Client: What stands out at this site on the MalT-like TPR region domain-containing protein from an unclassified Mesorhizobium?

Consultant: A phenylalanine on a target helix, next to a tyrosine. Several nanobody side chains gather around it.

Client: The target sequence is: MQRFSVLHGLCASSYFAGKMEDAFALARQIVEFADRQVDPTFKLVAYRLLGTTQVLTGRSREALESLQSAERYRDPDR

The starting nanobody is: QVQLVESGGGSVQAGGSLRLSCAASGNTYLILDVGWFRQAPGKEREGVAALVVPFDVTYYADSVKGRFTVSLDNAKNTVYLQMNSLKPEDTALYYCAATTKLQLGNFLDPGEYDYWGQGTQVTVSA

In silico complex, binder last:
């Protein structure tokens, strides 16, 4: 939980600074963390951030896969 | 590629509340920012509120801060503008707008937005 929040904050900071390759690298770390967690809630946020930063860094094929993965973790009751 | 449809406008007395909706369709996963804008007769279009979708970060014009709240319902692909404590000065045609291009500031600048809804009228009587 605490590590996820730190990585998420650093990713946001890089995004708003226009440092998209840094934001992408952080999104990858967020996914690595989320994949090791039992709670799937982390995976929705992680794969969405990965997909977004992949679009912004020109990785369009990979972005589609990441955003599709994020959709699999969406809570339909939310 | 992105379509936006506003709803929820109407007439209300000063002090009242309204909630506007902006339903998005098409390639909505590409949307980075959503903004609410308004234009009163004889005035320039102005930014009211904005949402940076990936991080759920919000911005507000000073004239509406504390009274208006923007929010997102991911399941419905719908952005809301909750307008409380309405004043006659809030009377305007309200637009929802979106962009798929990165912007790093000026989230309330209508020139930064590529996709626009048709507008919904809000009228606040004294």
């Amino acid at each position: 939980m605490q590590r996820f929040s730190v990585l998420h904050g650093l990713c946001a900071s890089s995004y708003f600074a226009g440092k998209m390759e840094d934001a992408f690298a952080l999104a990858r770390q967020i996914v690595e963390f989320a994949d090791r967690q039992v709670d799937p809630t982390f995976k929705l946020v992680a794969y969405r951030l990965l997909g977004t930063t992949q679009v912004l860094t020109g990785r369009s094929r990979e972005a589609l896969e990441s955003l599709q993965s994020a959709e699999r973790y969406r809570d339909p009751d939310r | 590629q992105v379509q936006l449809v506003e709803s929820g406008g109407g007439s209300v007395q000063a002090g009242g509340s309204l909630r506007l909706s902006c339903a998005a369709s098409g390639n909505t996963y590409l949307i980075l920012d959503v903004g609410w804008f308004r234009q009163a007769p004889g005035k320039e279009r102005e930014g009211v509120a904005a949402l940076v979708v990936p991080f759920d970060v919000t911005y507000y014009a000073d004239s509406v801060k504390g009274r208006f709240t923007v929010s997102l319902d991911n399941a419905k692909n719908t952005v809301y503008l909750q307008m409380n404590s309405l004043k006659p000065e809030d009377t305007a045609l309200y637009y929802c707008a979106a962009t798929t291009k990165l912007q790093l500031g000026n989230f309330l600048d209508p020139g930064e937005y590529d996709y626009w809804g048709q507008g919904t009228q809000v009228t606040v009587s004294a």

How do they meet?

Consultant: Every structure and outcome here is computed, and no affinity is measured. Numbering is sequential along each chain, with no antibody scheme. That phenylalanine is target Phe16, contacted by the binder's Val52 and Val57 in CDR2 and Leu104 and Phe107 in CDR3. Binder Phe55 lies against target Tyr15 and its neighbours. This design is our initial baseline.

Client: What does L102F/E112N do?

Consultant: Both sit in CDR3, where Leu102 rests on target Tyr15 and Met20 and Glu112 has no steady contact. Predicted affinity rises, and both mutations enter the baseline. Phe102 keeps those partners and adds target Gly18, while Asn112 stays clear of the target. The broader ring may cover more surface, though this mutant cannot separate the two changes.

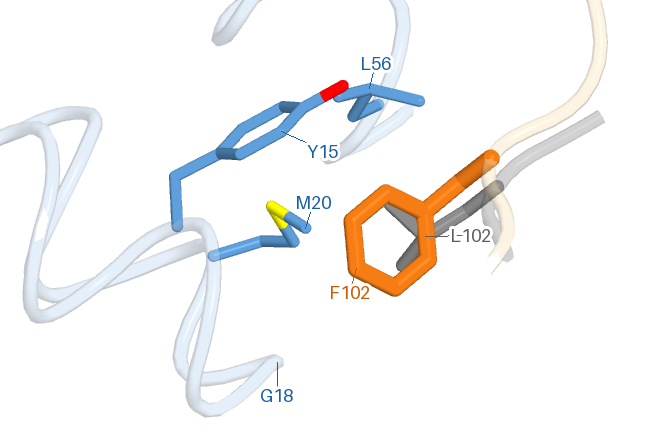
L102F, old side chain in gray and new in orange, with target Tyr15, Gly18, Met20 and Leu56 in blue. Throughout, dashed lines are the polar contacts of just the one model drawn; the discussion ignores those that don't recur across predictions.

Client: And F55L, in CDR2?

Consultant: Phe55 sits among target His8, Cys11, Ala12, Tyr15 and Leu49. The mutation is expected to hurt. Leucine picks up target Phe16 but gives up His8 and Cys11, and binder Phe102 adds target Leu56. A shorter, branched side chain probably fills this hollow less well than a ring.

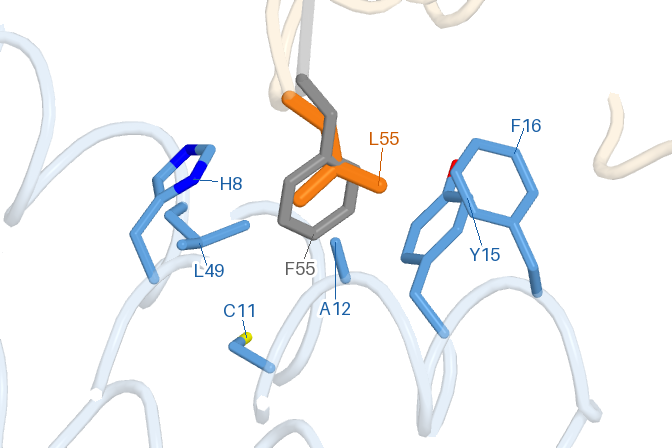
F55L with target His8, Cys11, Ala12, Tyr15, Phe16 and Leu49.

Client: What about V53E?

Consultant: Val53, in CDR2, has no lasting contact with the target. Predicted affinity is essentially unchanged, so valine stays. The glutamate only grazes target Arg48. Opposite charges can attract, but no steady salt bridge appears.

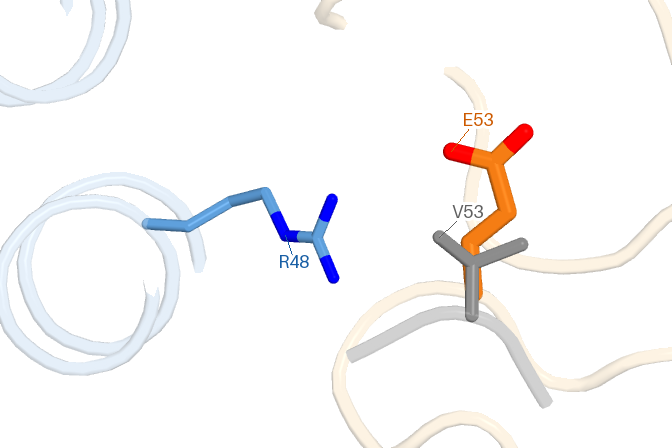
V53E with target Arg48.

Client: How does F55M fare?

Consultant: It replaces the ring lying between target His8, Cys11, Ala12, Tyr15 and Leu49. The predicted loss is large. Methionine keeps most of those partners, trading His8 for Phe16, while binder Val52 gains target Tyr15 and binder Asn74 gains target Leu44. Contacts alone don't explain the drop; a flexible chain may be a poor substitute for a flat, rigid ring.

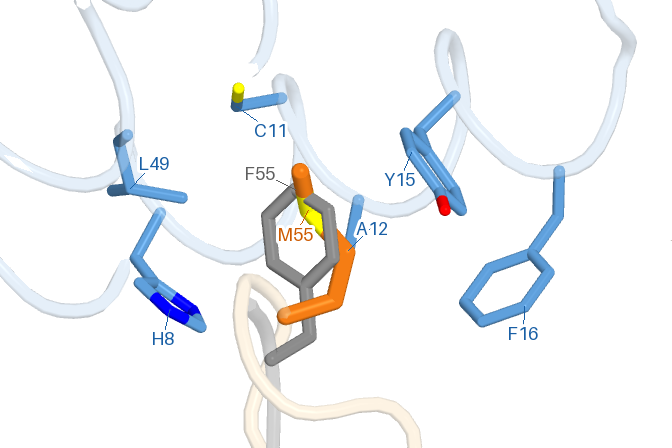
F55M with target His8, Cys11, Ala12, Tyr15, Phe16 and Leu49.

Client: Suppose we take L32W/F55W.

Consultant: Leu32, in CDR1, brushes target Tyr15, Thr52 and Leu56, and Phe55 occupies its hollow beside Tyr15. Predicted affinity falls. Both tryptophans reach target Thr52 and Leu56, and new contacts form with target Leu44, Arg48 and Arg74, but binder Val52 and Leu104 come off target Phe16. The added bulk may shift the nanobody, though neither mutation can be blamed alone.

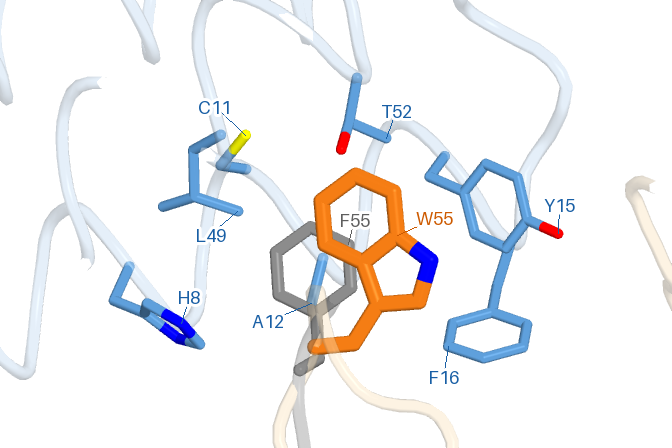
F55W with target His8, Cys11, Ala12, Tyr15, Phe16, Leu49 and Thr52.

Client: What happens with P54Q/F102V?

Consultant: Pro54, in CDR2, leans on target Thr52, and Phe102 covers target Tyr15, Gly18 and Met20. Together the mutations give a predicted loss. Gln54 makes a backbone hydrogen bond with target His8, another hydrogen bond with Thr52, and contacts with Arg48 and Leu49. Val102 reaches only target Leu56. Losing the ring's coverage or proline's rigidity could outweigh the new bonds.

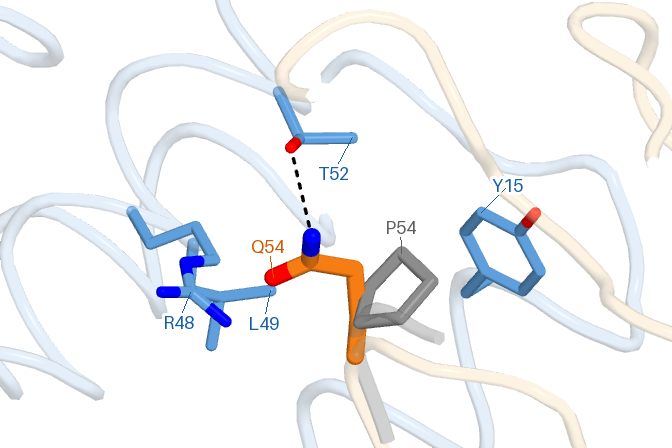
P54Q with target Tyr15, Arg48, Leu49 and Thr52.

Client: And F55L/Y59F?

Consultant: Phe55 nestles against target Tyr15 and its neighbours, while Tyr59, also in CDR2, just reaches target Phe16. This pair is expected to hurt badly. The mutant has no reliable placement, so its contacts can't be read. F55L alone is already unfavorable, but the share due to Y59F is uncertain.

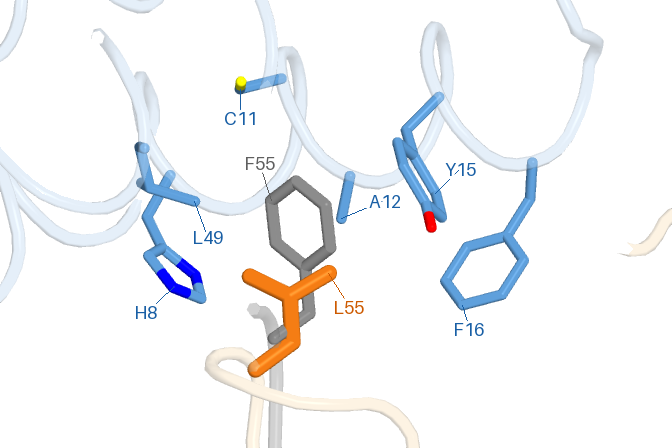
F55L, laid onto the earlier design's pose, with target His8, Cys11, Ala12, Tyr15, Phe16 and Leu49.

Client: What does L104R change?

Consultant: Leu104 is one of the CDR3 side chains on target Phe16. The mutation is expected to help, and it joins the baseline. Arginine forms a hydrogen bond to the backbone of target Ala17. Backbone carbonyls near a helix end are often free to accept such bonds, which may suit a long donor side chain.

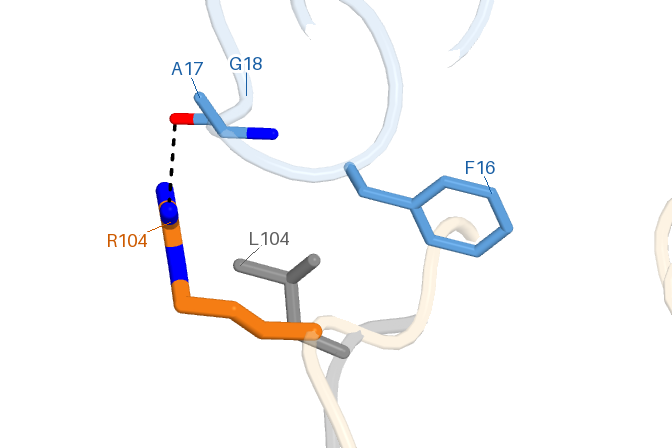
L104R with target Phe16, Ala17 and Gly18.

Client: How about D56L/R104L?

Consultant: Asp56, in CDR2, has no steady target partner, and Arg104 bonds to the backbone of target Ala17. Here predicted affinity falls. Binder Leu56 finds no partner either, and Leu104 only skims target Phe16. Losing the hydrogen bond is a plausible cause, although D56L may contribute.

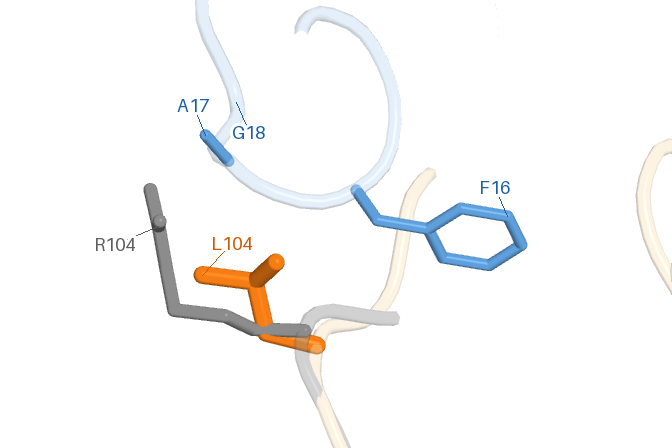
R104L with target Phe16, Ala17 and Gly18.

Client: And F102L by itself?

Consultant: Phe102 spans target Tyr15, Gly18 and Met20. Returning to leucine brings a predicted loss. The Gly18 contact disappears, as does the bond from binder Arg104 to target Ala17. With binder Asn112 unchanged, this isolates a benefit of the ring, which may also help position CDR3.

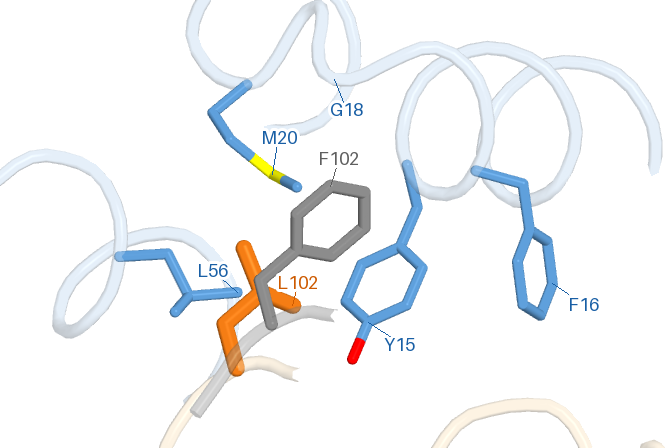
F102L with target Tyr15, Phe16, Gly18, Met20 and Leu56.

Client: What comes of T28K?

Consultant: Thr28, in CDR1, makes no stable target contact. There is no appreciable predicted gain or loss, and threonine stays. Lysine makes no steady contact either, so its charge apparently has nothing to act on.

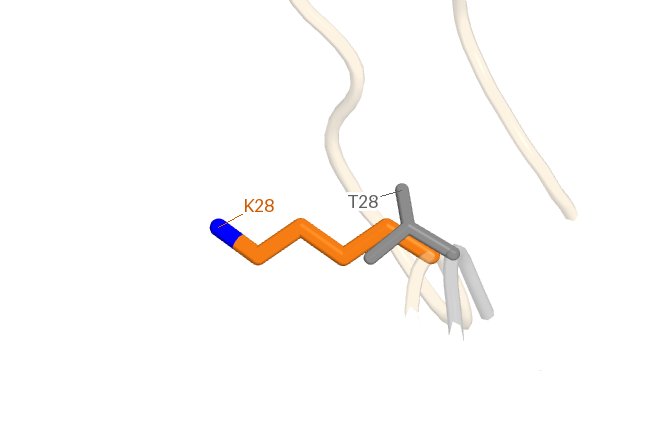
T28K, with no target residue close enough to be drawn.

Client: And its neighbour, with Y29F?

Consultant: Tyr29 rests on target Leu67. Predicted affinity holds about level, and the baseline keeps tyrosine. Phenylalanine makes the same contact, suggesting that the hydroxyl adds little here.

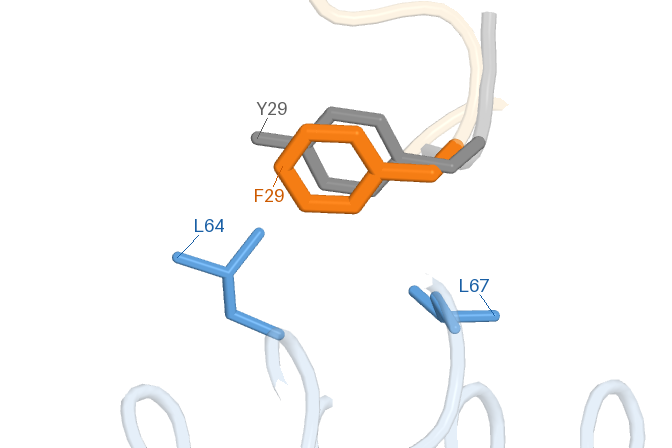
Y29F with target Leu64 and Leu67.

Client: What about L32I/F55H?

Consultant: Leu32 lightly touches target Tyr15, Thr52 and Leu56, and Phe55 contacts target Cys11, Ala12, Tyr15 and Leu49. Predicted affinity falls sharply, and no dependable binding geometry emerges. A smaller, polar ring may suit that mostly nonpolar hollow poorly, but isoleucine's part can't be separated.

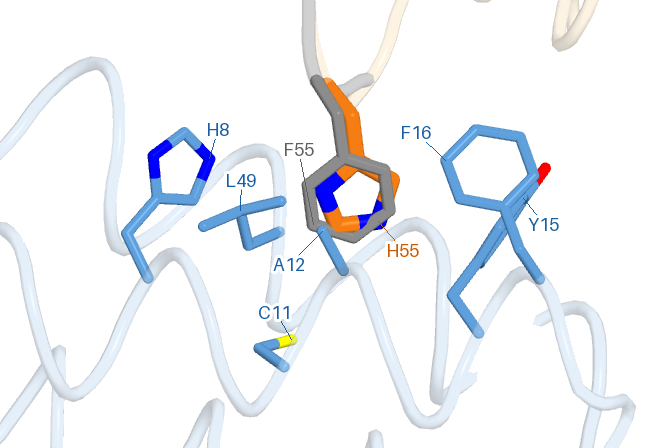
F55H with target His8, Cys11, Ala12, Tyr15, Phe16 and Leu49.

Client: How does L32N do?

Consultant: It alters the same CDR1 leucine at the edge of target Tyr15, Thr52 and Leu56. This is a predicted gain, and the mutant becomes the baseline. Asn32 merely grazes Thr52, but the interface rearranges. Binder Val53 gains target Arg48, binder Pro54 makes a backbone hydrogen bond with target His8, and binder Phe55 reaches target Thr52. Binder Phe102 leaves target Tyr15, Gly18 and Met20. The benefit seems indirect, perhaps because the smaller residue lets the loops settle differently.

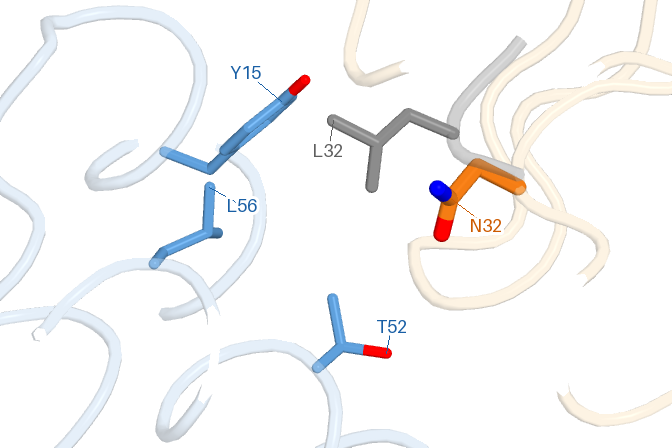
L32N with target Tyr15, Thr52 and Leu56.

Client: What does F107T do?

Consultant: Phe107, in CDR3, lies against target Phe16. Replacing it is expected to hurt. Threonine holds no steady contact, binder Val52 loses target Phe16, and binder Gln103 and Arg104 lose their links to target Tyr15. The ring probably supports the surrounding cluster as well as making its own contact.

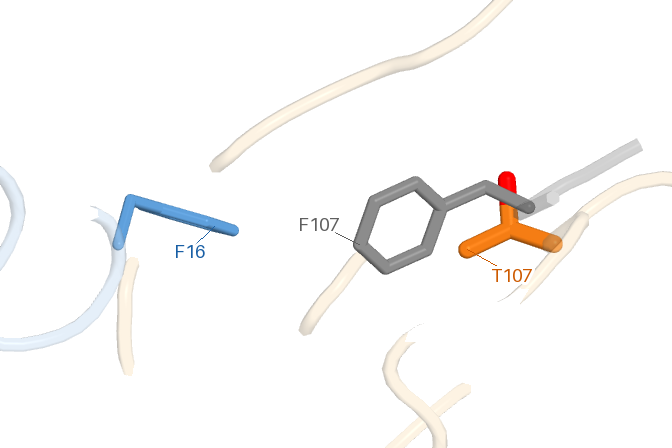
F107T with target Phe16.

Client: And F55L on this baseline?

Consultant: Phe55 now touches target Cys11, Ala12, Tyr15, Leu49 and Thr52. A large predicted loss follows. Leucine reaches only Ala12, Tyr15 and Phe16, and binder Val52 and Arg104 both lose target Phe16. It seems too short to bridge the helices on either side of the hollow.

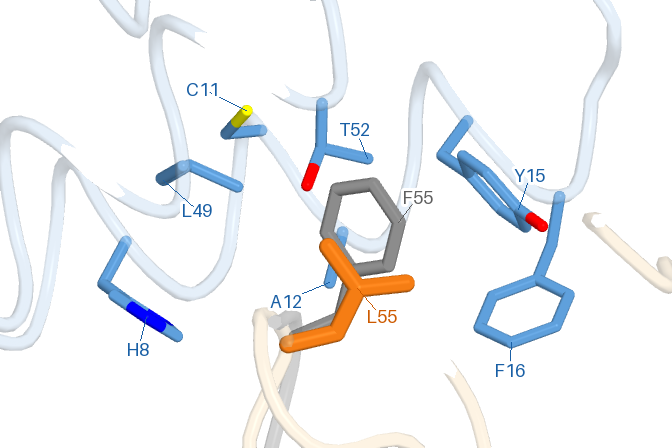
F55L with target His8, Cys11, Ala12, Tyr15, Phe16, Leu49 and Thr52.

Client: What about Y29Q/V57P?

Consultant: Tyr29 contacts target Leu67 and Glu71, while Val57 sits on target Phe16. Predicted affinity drops steeply, and the mutant can't be placed with confidence. Glutamine removes a ring and proline may distort CDR2; either or both could be responsible.

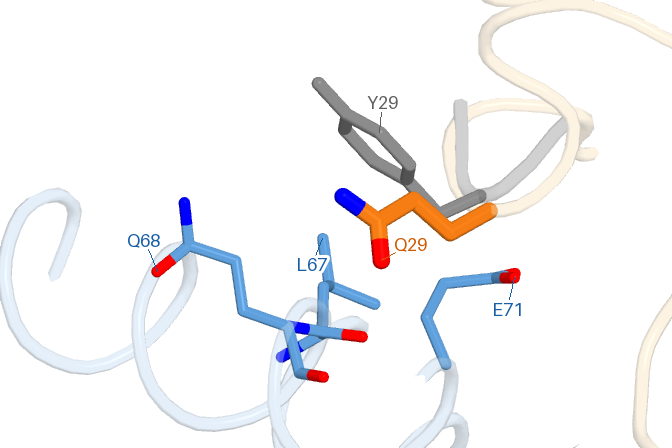
Y29Q, laid onto the earlier design's pose, with target Leu67, Gln68 and Glu71.

Client: And R104V?

Consultant: In this baseline Arg104 lies along target Tyr15 and Phe16. The outcome is a predicted loss. Valine keeps no steady contact, probably because it lacks the reach, so arginine stays.

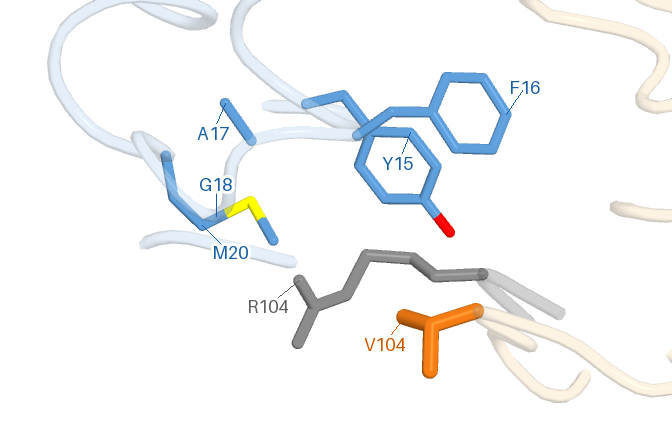
R104V with target Tyr15, Phe16, Ala17, Gly18 and Met20.

Client: Which design is best overall?

Consultant: The one carrying L32N/L102F/L104R/E112N. Its predicted gain over the start is large, though confidence in the modelled interface is moderate.

Its sequence is: QVQLVESGGGSVQAGGSLRLSCAASGNTYLINDVGWFRQAPGKEREGVAALVVPFDVTYYADSVKGRFTVSLDNAKNTVYLQMNSLKPEDTALYYCAATTKFQRGNFLDPGNYDYWGQGTQVTVSA

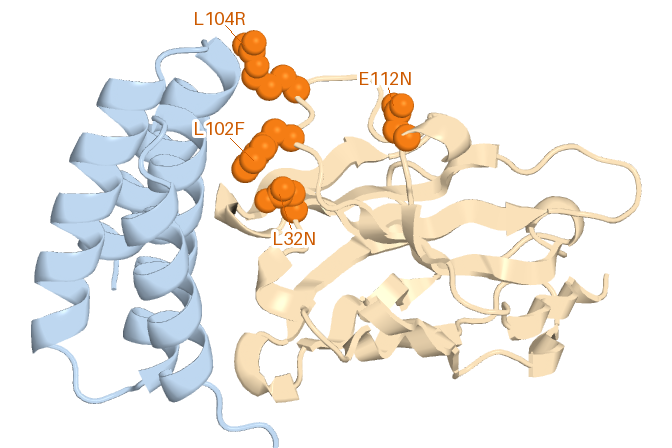
The final complex, target in pale blue and binder in pale orange, with side chains that differ from the start as orange spheres.

Client: So what does this target want from a binder?

Consultant: The predictions favor close cover of target Tyr15 and Phe16. They favor phenylalanine at binder position 55, in the hollow formed by target Cys11, Ala12, Tyr15, Leu49 and Thr52. Around target Phe16, the best design keeps Val52, Val57 and the ring of Phe107. At binder position 104, arginine does better than leucine or valine, and its neighbour Gln103 makes a backbone hydrogen bond with target Tyr15. Phenylalanine is preferred at 102, where it ends up on target Thr52, Val55 and Leu56, and asparagine is preferred to leucine at 32.

At the edge, either tyrosine or phenylalanine at binder position 29 serves against target Leu67. The framework's Asn74 and Asn77 add hydrogen bonds to target Arg74, though no mutant tests them, and E112N is never isolated.

The predictions argue against aliphatic replacements for binder Phe55, shorter side chains at 102, 104 or 107, and extra bulk at 32 and 55 together. Charges that find no steady partner, as at 28 and 53, bring no predicted gain.